Designing an antibody Fv against a TusC homolog

The target is a TusC homolog from Vibrionaceae. The binding site is a largely helical surface with adjoining loops, where hydrophobic side chains lie among charged ones.

Target sequence: MSQLTYLFRSAPHGSAAGREGVDALLAASAYCEDITVIFIGDGVYQLLLGQEPSGILSKDYAPMLKLFDLYDIEQVFVCSESLAQRGLAQADLVIDAQALSLEQVKEKLQQAGKLLSF

Starting Fv: VH: QVQLQESGPGLVKPSETLSLTCTVSGYVDFDRSIWGWIRQPPGKGLEWIGSITGNEVTEYNPSLKTRVTISVDTSKNQFSLKLSSVTAADTAVYYCARNSVEKRGGRRRPLGAFDIWGQGTMVTVSS VL: QSALTQPPSASGSPGQSVTISCTGTSSDVGGFAFVSWYQQHPGKAPKLMIYEASKRPSGVPDRFSGSKSGNTASLTVSGLQAEDEADYYCSSFTPLLRSVFGGGTKLTVL

The two are predicted to dock like this:
Amino acid sequence: MSQLTYLFRSAPHGSAAGREGVDALLAASAYCEDITVIFIGDGVYQLLLGQEPSGILSKDYAPMLKLFDLYDIEQVFVCSESLAQRGLAQADLVIDAQALSLEQVKEKLQQAGKLLSF
Amino acid sequence: QVQLQESGPGLVKPSETLSLTCTVSGYVDFDRSIWGWIRQPPGKGLEWIGSITGNEVTEYNPSLKTRVTISVDTSKNQFSLKLSSVTAADTAVYYCARNSVEKRGGRRRPLGAFDIWGQGTMVTVSS
Amino acid sequence: QSALTQPPSASGSPGQSVTISCTGTSSDVGGFAFVSWYQQHPGKAPKLMIYEASKRPSGVPDRFSGSKSGNTASLTVSGLQAEDEADYYCSSFTPLLRSVFGGGTKLTVL
């Protein structure tokens, strides 16, 4: 059974990449049972409310991440080093994401069946 | 068995706010379903207005987005519609409906369709 | 009014089959979006007839069938009966909660 891993590396500011990645992930969730979601690097900003400027043509999509709970997408991870490097170790995240060390993230990526980056 | 019932004023004056409530009764997994508002002007087709989940994720029809607010009160198993600045073009039958989210293949997935509808309530926008 | 195109009308005689089309794009009907069909009699709420392009809810007769090919979904009503005279709407839904309806098809049974 194939695994899909969605890796979010890009900040939400000035880009629709995060929204497009969540769209793709949620569409795939209708047909794929084994989905892993990882936020790393600047992608950790996607877990914060209010990160998308109101002047860009995309809406703040961070609240849409709450759909992961509705659809039982439970393997949701965030790199703890990425948070710490950005001063976000104590930040309130929009969803419950399990913090992983960089080493643990590398292990998840080594086990990934198909990896999609956003 | 799940039942949905729309309620609210049937007559609204132009420029005011249309306000409706949908009450959900019966077996209810309110937090784990998608709740929608759909309208139908007399003699015309169905138009999706917007949807909300029990944990307050919303999405709206882009053509109405600037005038629409959908909210939920999980303690009462209710969700509501507010449509501001109404005109005669907003005269319609308003339906609330459920898009269930059920466990299939080890994870919850949306049905992807509105499987249970209220009976509808006519709202007329007139002076 | 909608991004999904349906013929405004269709007709058939009792016992015949009628197919109603619903044409969208690769991002709705043609993609991973969920396609559904609704039957609506005058003065009544819509009733779900088909979901996931081809599945029937419990209680819907098997003479109603759905299919999808490319960017077009189809509803086929076989063995037409007088009570099948109604309006029929297709719809697409994406898991980000976005929905759109087709313009509707009035089915007449002659």

All structures and outcomes here are computed, not measured, so real binding may differ. Numbering runs sequentially along each chain, without an antibody scheme. Binder residues are marked VH or VL, and unmarked residues belong to the target. Each mutant is made from and compared with the working design, the best so far, which begins as the starting Fv.

What do VH p.Glu59Tyr, p.Gly105Arg, p.Arg107Asn and p.Arg108Tyr do together? They are expected to hurt and are dropped. In CDR-H3, VH Arg107 lies against Ser29, Glu33, Asp72 and Ile73, whereas the shorter asparagine reaches only Cys32 and Glu33. VH Tyr108 loses the backbone hydrogen bond to Asp72. These losses seem to outweigh the new contact between VH Arg105 and Glu33.

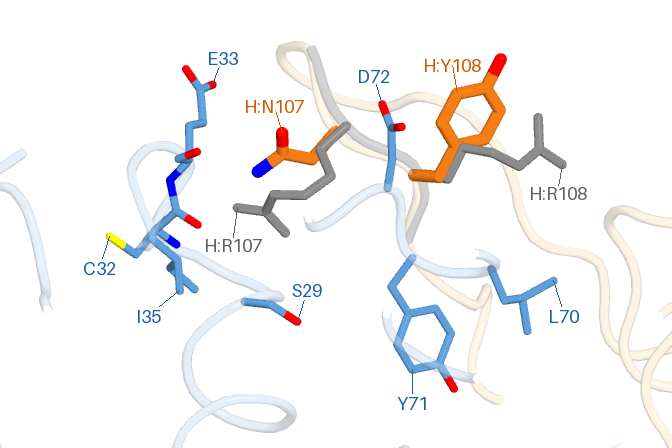
VH p.Arg107Asn and p.Arg108Tyr near Cys32, Glu33 and Asp72, with old side chains gray, new ones orange and target residues blue. These views use one predicted model apiece and draw its polar contacts as dashes; only those that persist from model to model count as bonds in the text.

How do VH p.Val101Trp, p.Gly105Tyr, p.Arg107Lys and p.Arg108Ile fare? This mutant is predicted to be neutral and is not kept. VH Trp101 gives up valine's contacts with Leu70 and Tyr71, and VH Lys107 retains only Asp72. However, VH Tyr105 settles against Ala30, Tyr31 and Glu33, which may compensate, while VH Ile108 preserves the backbone bond to Asp72.

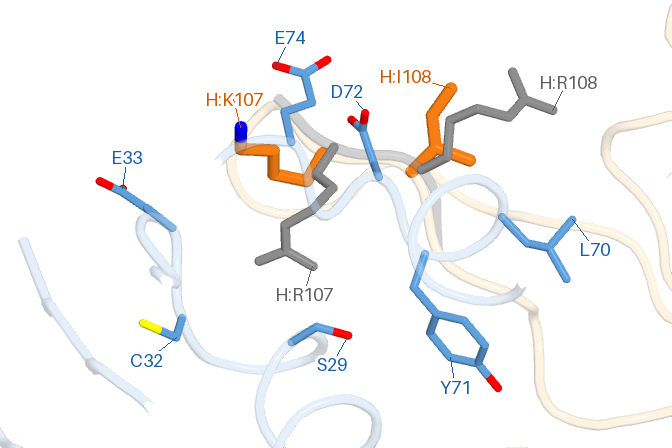
VH p.Arg107Lys and p.Arg108Ile beside Glu33, Tyr71 and Asp72.

What follows from VH p.Asp31Ala, p.Arg104Tyr and p.Arg107Gly with VL p.Leu97Phe? The mutant is predicted to bind much more weakly and is discarded. Lacking a side chain, VH Gly107 only grazes the target. The hydrogen bonds from VH Arg108 to Asp72 and VH Arg109 to Ser29 also vanish, suggesting a loosened loop, although VH Tyr104 gains one to the Ala30 backbone.

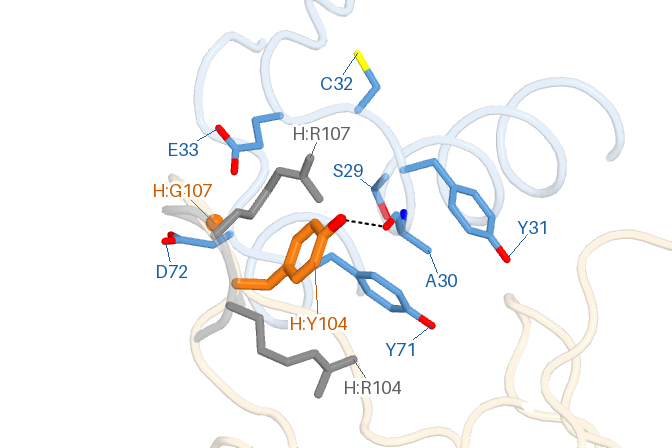
VH p.Arg107Gly and p.Arg104Tyr with Ser29, Ala30, Glu33 and Asp72.

What about VH p.Arg32Lys, p.Gly105Phe and p.Arg108Ser with VL p.Gly30Arg? These changes are expected to help, and all four enter the working design. VH Phe105 covers Ala30, Tyr31 and Glu33, where glycine offered almost nothing. In CDR-H1, VH Lys32 hydrogen-bonds to the Asp69 backbone and forms a salt bridge with Asp72, which also pairs with VH Lys103. VH Ser108 trades packing for an extra hydrogen bond to that carboxylate. Both the ring and the polar pairing may contribute, but neither is tested alone.

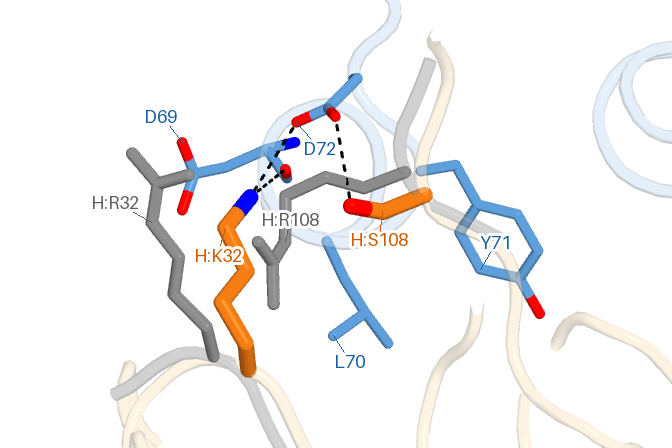
VH p.Arg108Ser and p.Arg32Lys near Asp69 and Asp72.

How does the Fv respond to VH p.Asn55His, p.Ser108Trp and p.Pro110Val with VL p.Phe34Tyr? The combination is predicted to be deleterious and is set aside. VH His55 loses asparagine's hydrogen bond to the Lys66 backbone. Bulky VH Trp108 makes neither of serine's bonds to Asp72, and both salt bridges to that residue disappear. Added packing on Leu70 and Ala30 apparently cannot compensate.

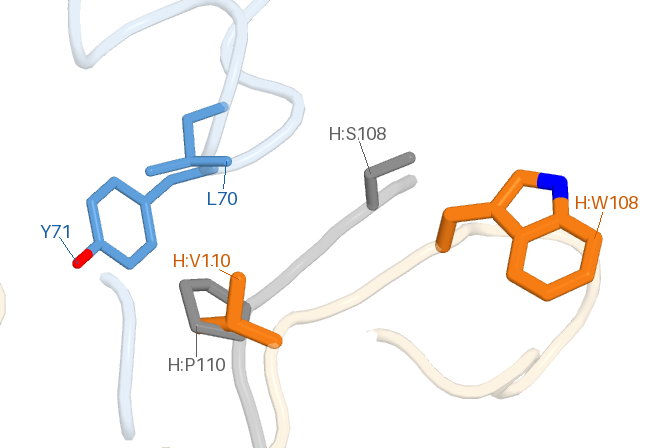
VH p.Pro110Val and p.Ser108Trp by Leu70 and Tyr71, with the old binder overlaid on the new pose.

What comes of VH p.Asp29Val and p.Ser108Leu with VL p.Ala53Val and p.Thr94Ser? They are predicted to be neutral, so the working design stands. VH Leu108 lacks serine's hydroxyl but keeps the backbone bond to Asp72, suggesting that the hydroxyl is dispensable. The other changed residues have little or no target contact.

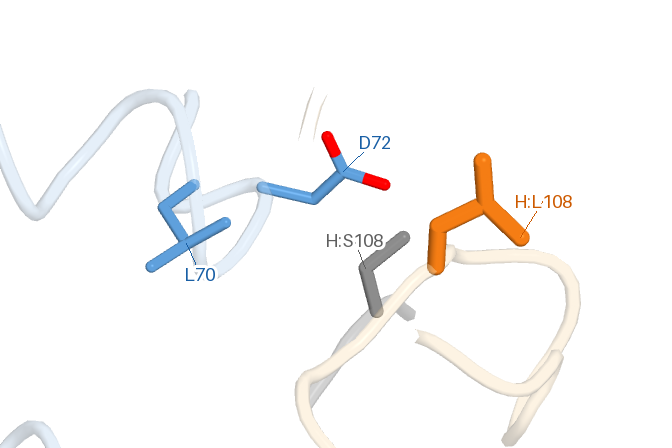
VH p.Ser108Leu beside Leu70 and Asp72.

What is the effect of VH p.Val57Ile with VL p.Ala33Pro, p.Leu96Val and p.Arg98Gly? The mutant is predicted to bind more weakly and is dropped. In CDR-L3, VL Leu96 spans Arg19, Asp23 and Met64, while the shorter valine meets Asp23 and Leu67. VH Ile57 keeps the same partners, but nearby VH Asn55 loses its bond to Lys66. Removing VL Arg98 should ease repulsion from Arg19, though seemingly not enough to offset the losses.

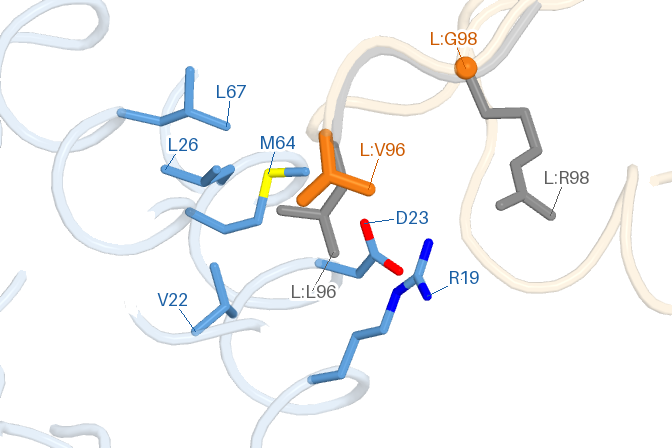
VL p.Leu96Val and p.Arg98Gly with Arg19, Asp23, Met64 and Leu67.

Where do VH p.Arg109Phe and p.Pro110Lys with VL p.Phe34Gly and p.Thr94Asp lead? They are expected to hurt and are not retained. VH Lys110 replaces proline's contact on Tyr71 with a charged side chain against Leu70 and Tyr71, and VL Asp94 brings a negative charge close to Asp23. Either mismatch could be costly, as could the lost salt bridge between VH Glu59 and Arg19.

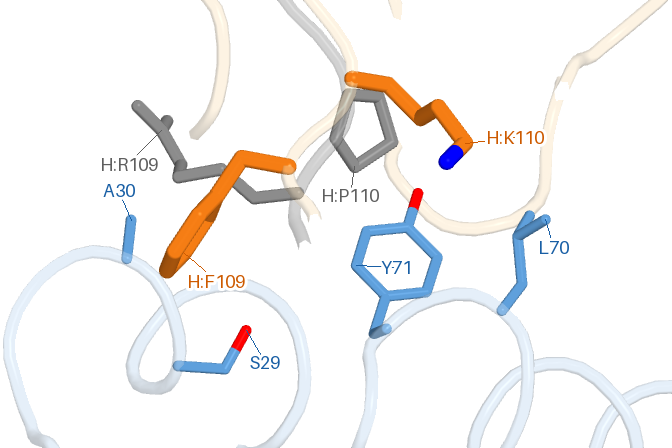
VH p.Pro110Lys and p.Arg109Phe near Ser29, Ala30, Leu70 and Tyr71.

What happens with VH p.Lys32Phe, p.Val57Trp and p.Phe105His plus VL p.Thr94Asn? This mutant is predicted to be strongly deleterious and is discarded. VH Phe32 cannot reproduce lysine's polar bonds to Asp69 and Asp72, and VH His105 leaves the patch that phenylalanine covered. In CDR-H2, VH Trp57 contacts Pro63 instead of Met64. Its bulk may disturb VH Asn55 and VH Glu59, which both lose polar contacts.

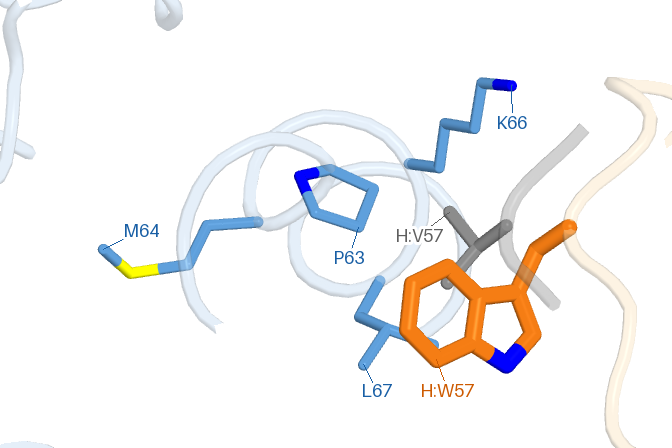
VH p.Val57Trp among Pro63, Met64, Lys66 and Leu67.

How do VH p.Thr53Val, p.Asn55Arg, p.Ser108Arg and p.Gly112Leu compare? They are expected to make little difference and are not adopted. VH Val53 rests on Leu67 and Leu70, which threonine only brushed. VH Arg108 forms a salt bridge with Asp72, but VH Lys32 and VH Lys103 lose theirs. Likewise, VH Arg55 lets go of Lys66 as VH Glu56 pairs with it. Gains and losses appear to cancel.

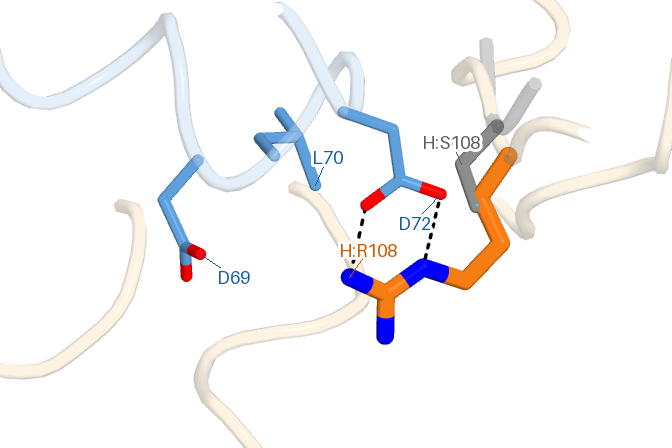
VH p.Ser108Arg with Asp69, Leu70 and Asp72.

What results from VH p.Thr53Val, p.Lys103Arg and p.Gly112Leu with VL p.Ala33Glu? The mutant is predicted to bind more tightly and becomes the working design. VH Val53, with a methyl in place of threonine's hydroxyl, again meets hydrophobic Leu67 and Leu70. VH Glu56 pairs with Lys66 and VH Phe105 reaches Cys32, although both salt bridges to Asp72 are lost. The previous mutant shares these features, and the other new side chains only skim the target, so the contacts do not explain the difference.

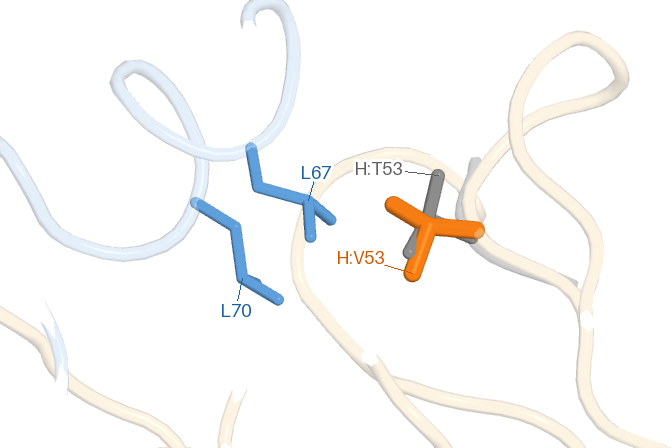
VH p.Thr53Val beside Leu67 and Leu70.

What do VH p.Ser33Ile, p.Val53Ile and p.Ser108Asn with VL p.Pro95Asn bring? They are expected to hurt badly and are dropped. VL Pro95 sits against Leu26 and Ala27, with its backbone hydrogen-bonded to Tyr71, whereas the polar asparagine turns to Asp23. The binder shifts, and VH Ile53 and VH Ile34 are no longer seated on Leu70. The proline may help hold the pose, though the other changes could share the blame.

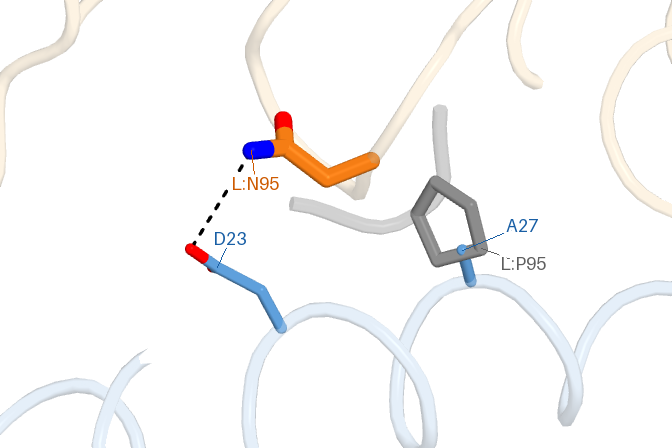
VL p.Pro95Asn near Asp23 and Ala27, with the old binder overlaid on the new pose.

How do VL p.Glu33Tyr, p.Glu52Leu, p.Pro95Met and p.Leu96Trp perform? This mutant is predicted to bind far more weakly and is set aside. VL Met95 exchanges proline's contacts for Asp23, while VL Trp96 leaves Arg19 and Asp23 to lie on Leu26, Met64 and Leu67. The pose moves again, hinting that hydrophobicity alone cannot replace proline's rigid ring.

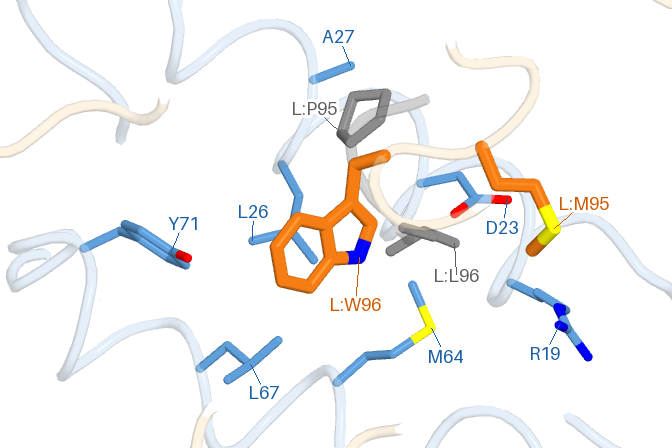
VL p.Leu96Trp and p.Pro95Met with Asp23, Leu26, Met64 and Leu67, the old binder overlaid on the new pose.

What is the outcome of VH p.Lys32Leu, p.Phe105Arg, p.Arg107Lys and p.Pro110Val? They are predicted to be highly deleterious and are not kept. VH Arg107 hydrogen-bonds to the backbones of Ser29, Cys32 and Glu33, a network that lysine's single amine does not reproduce. VH Arg105 loses the ring's contacts, and neighboring VH Arg104 releases Ala30. VH Lys107 appeared earlier in a neutral mutant, where VH Tyr105 may have cushioned the loss.

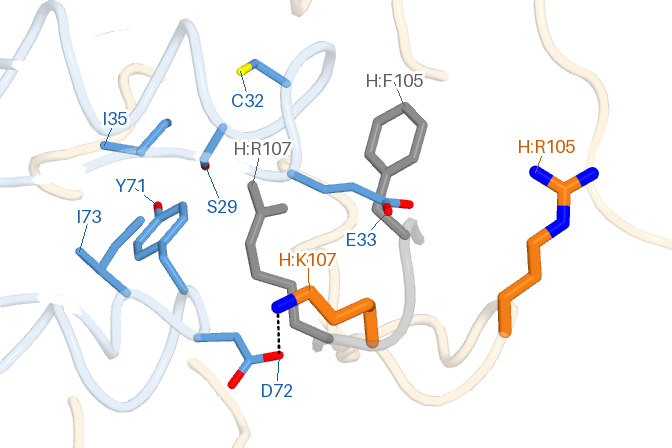
VH p.Arg107Lys and p.Phe105Arg near Ser29, Cys32, Glu33 and Asp72.

The best design overall, predicted to bind more tightly than the start, carries VH p.Arg32Lys, p.Thr53Val, p.Lys103Arg, p.Gly105Phe, p.Arg108Ser and p.Gly112Leu, with VL p.Gly30Arg and p.Ala33Glu.

Final Fv: VH: QVQLQESGPGLVKPSETLSLTCTVSGYVDFDKSIWGWIRQPPGKGLEWIGSIVGNEVTEYNPSLKTRVTISVDTSKNQFSLKLSSVTAADTAVYYCARNSVERRFGRSRPLLAFDIWGQGTMVTVSS VL: QSALTQPPSASGSPGQSVTISCTGTSSDVRGFEFVSWYQQHPGKAPKLMIYEASKRPSGVPDRFSGSKSGNTASLTVSGLQAEDEADYYCSSFTPLLRSVFGGGTKLTVL

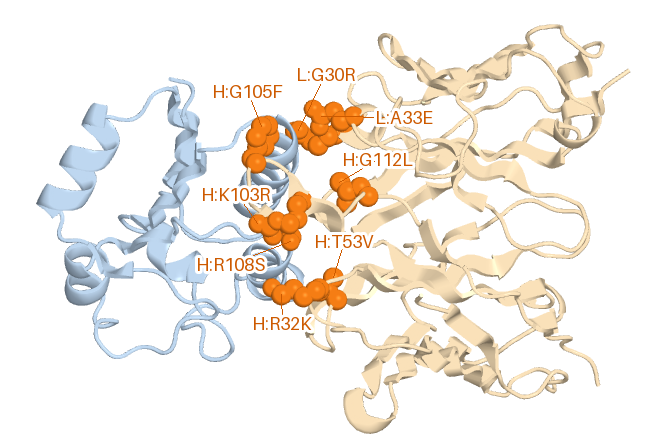
The final complex, with the target pale blue, the binder pale orange and side chains that differ from the start as orange spheres.

Because changes always come in groups, preferences at single positions remain inferences. In CDR-H3, the predictions favor VH Arg107 bonding to the backbone around Cys32, a phenylalanine-like ring at VH 105 over Tyr31 to Glu33, and a VH 108 residue that preserves the backbone bond to Asp72. They favor compact hydrophobic residues on Met64, Leu67, Leu70 and Tyr71, namely VH Val53, VH Val57 and VH Pro110, with VL Pro95 and VL Leu96 reaching the helix around Asp23 and Leu26. VH Glu56 and VH Glu59 complement Lys66 and Arg19. The predictions disfavor replacing VL Pro95, shortening VH Arg107, placing large aromatics at VH 57, VH 108 or VL 96, and adding negative charge beside Asp23.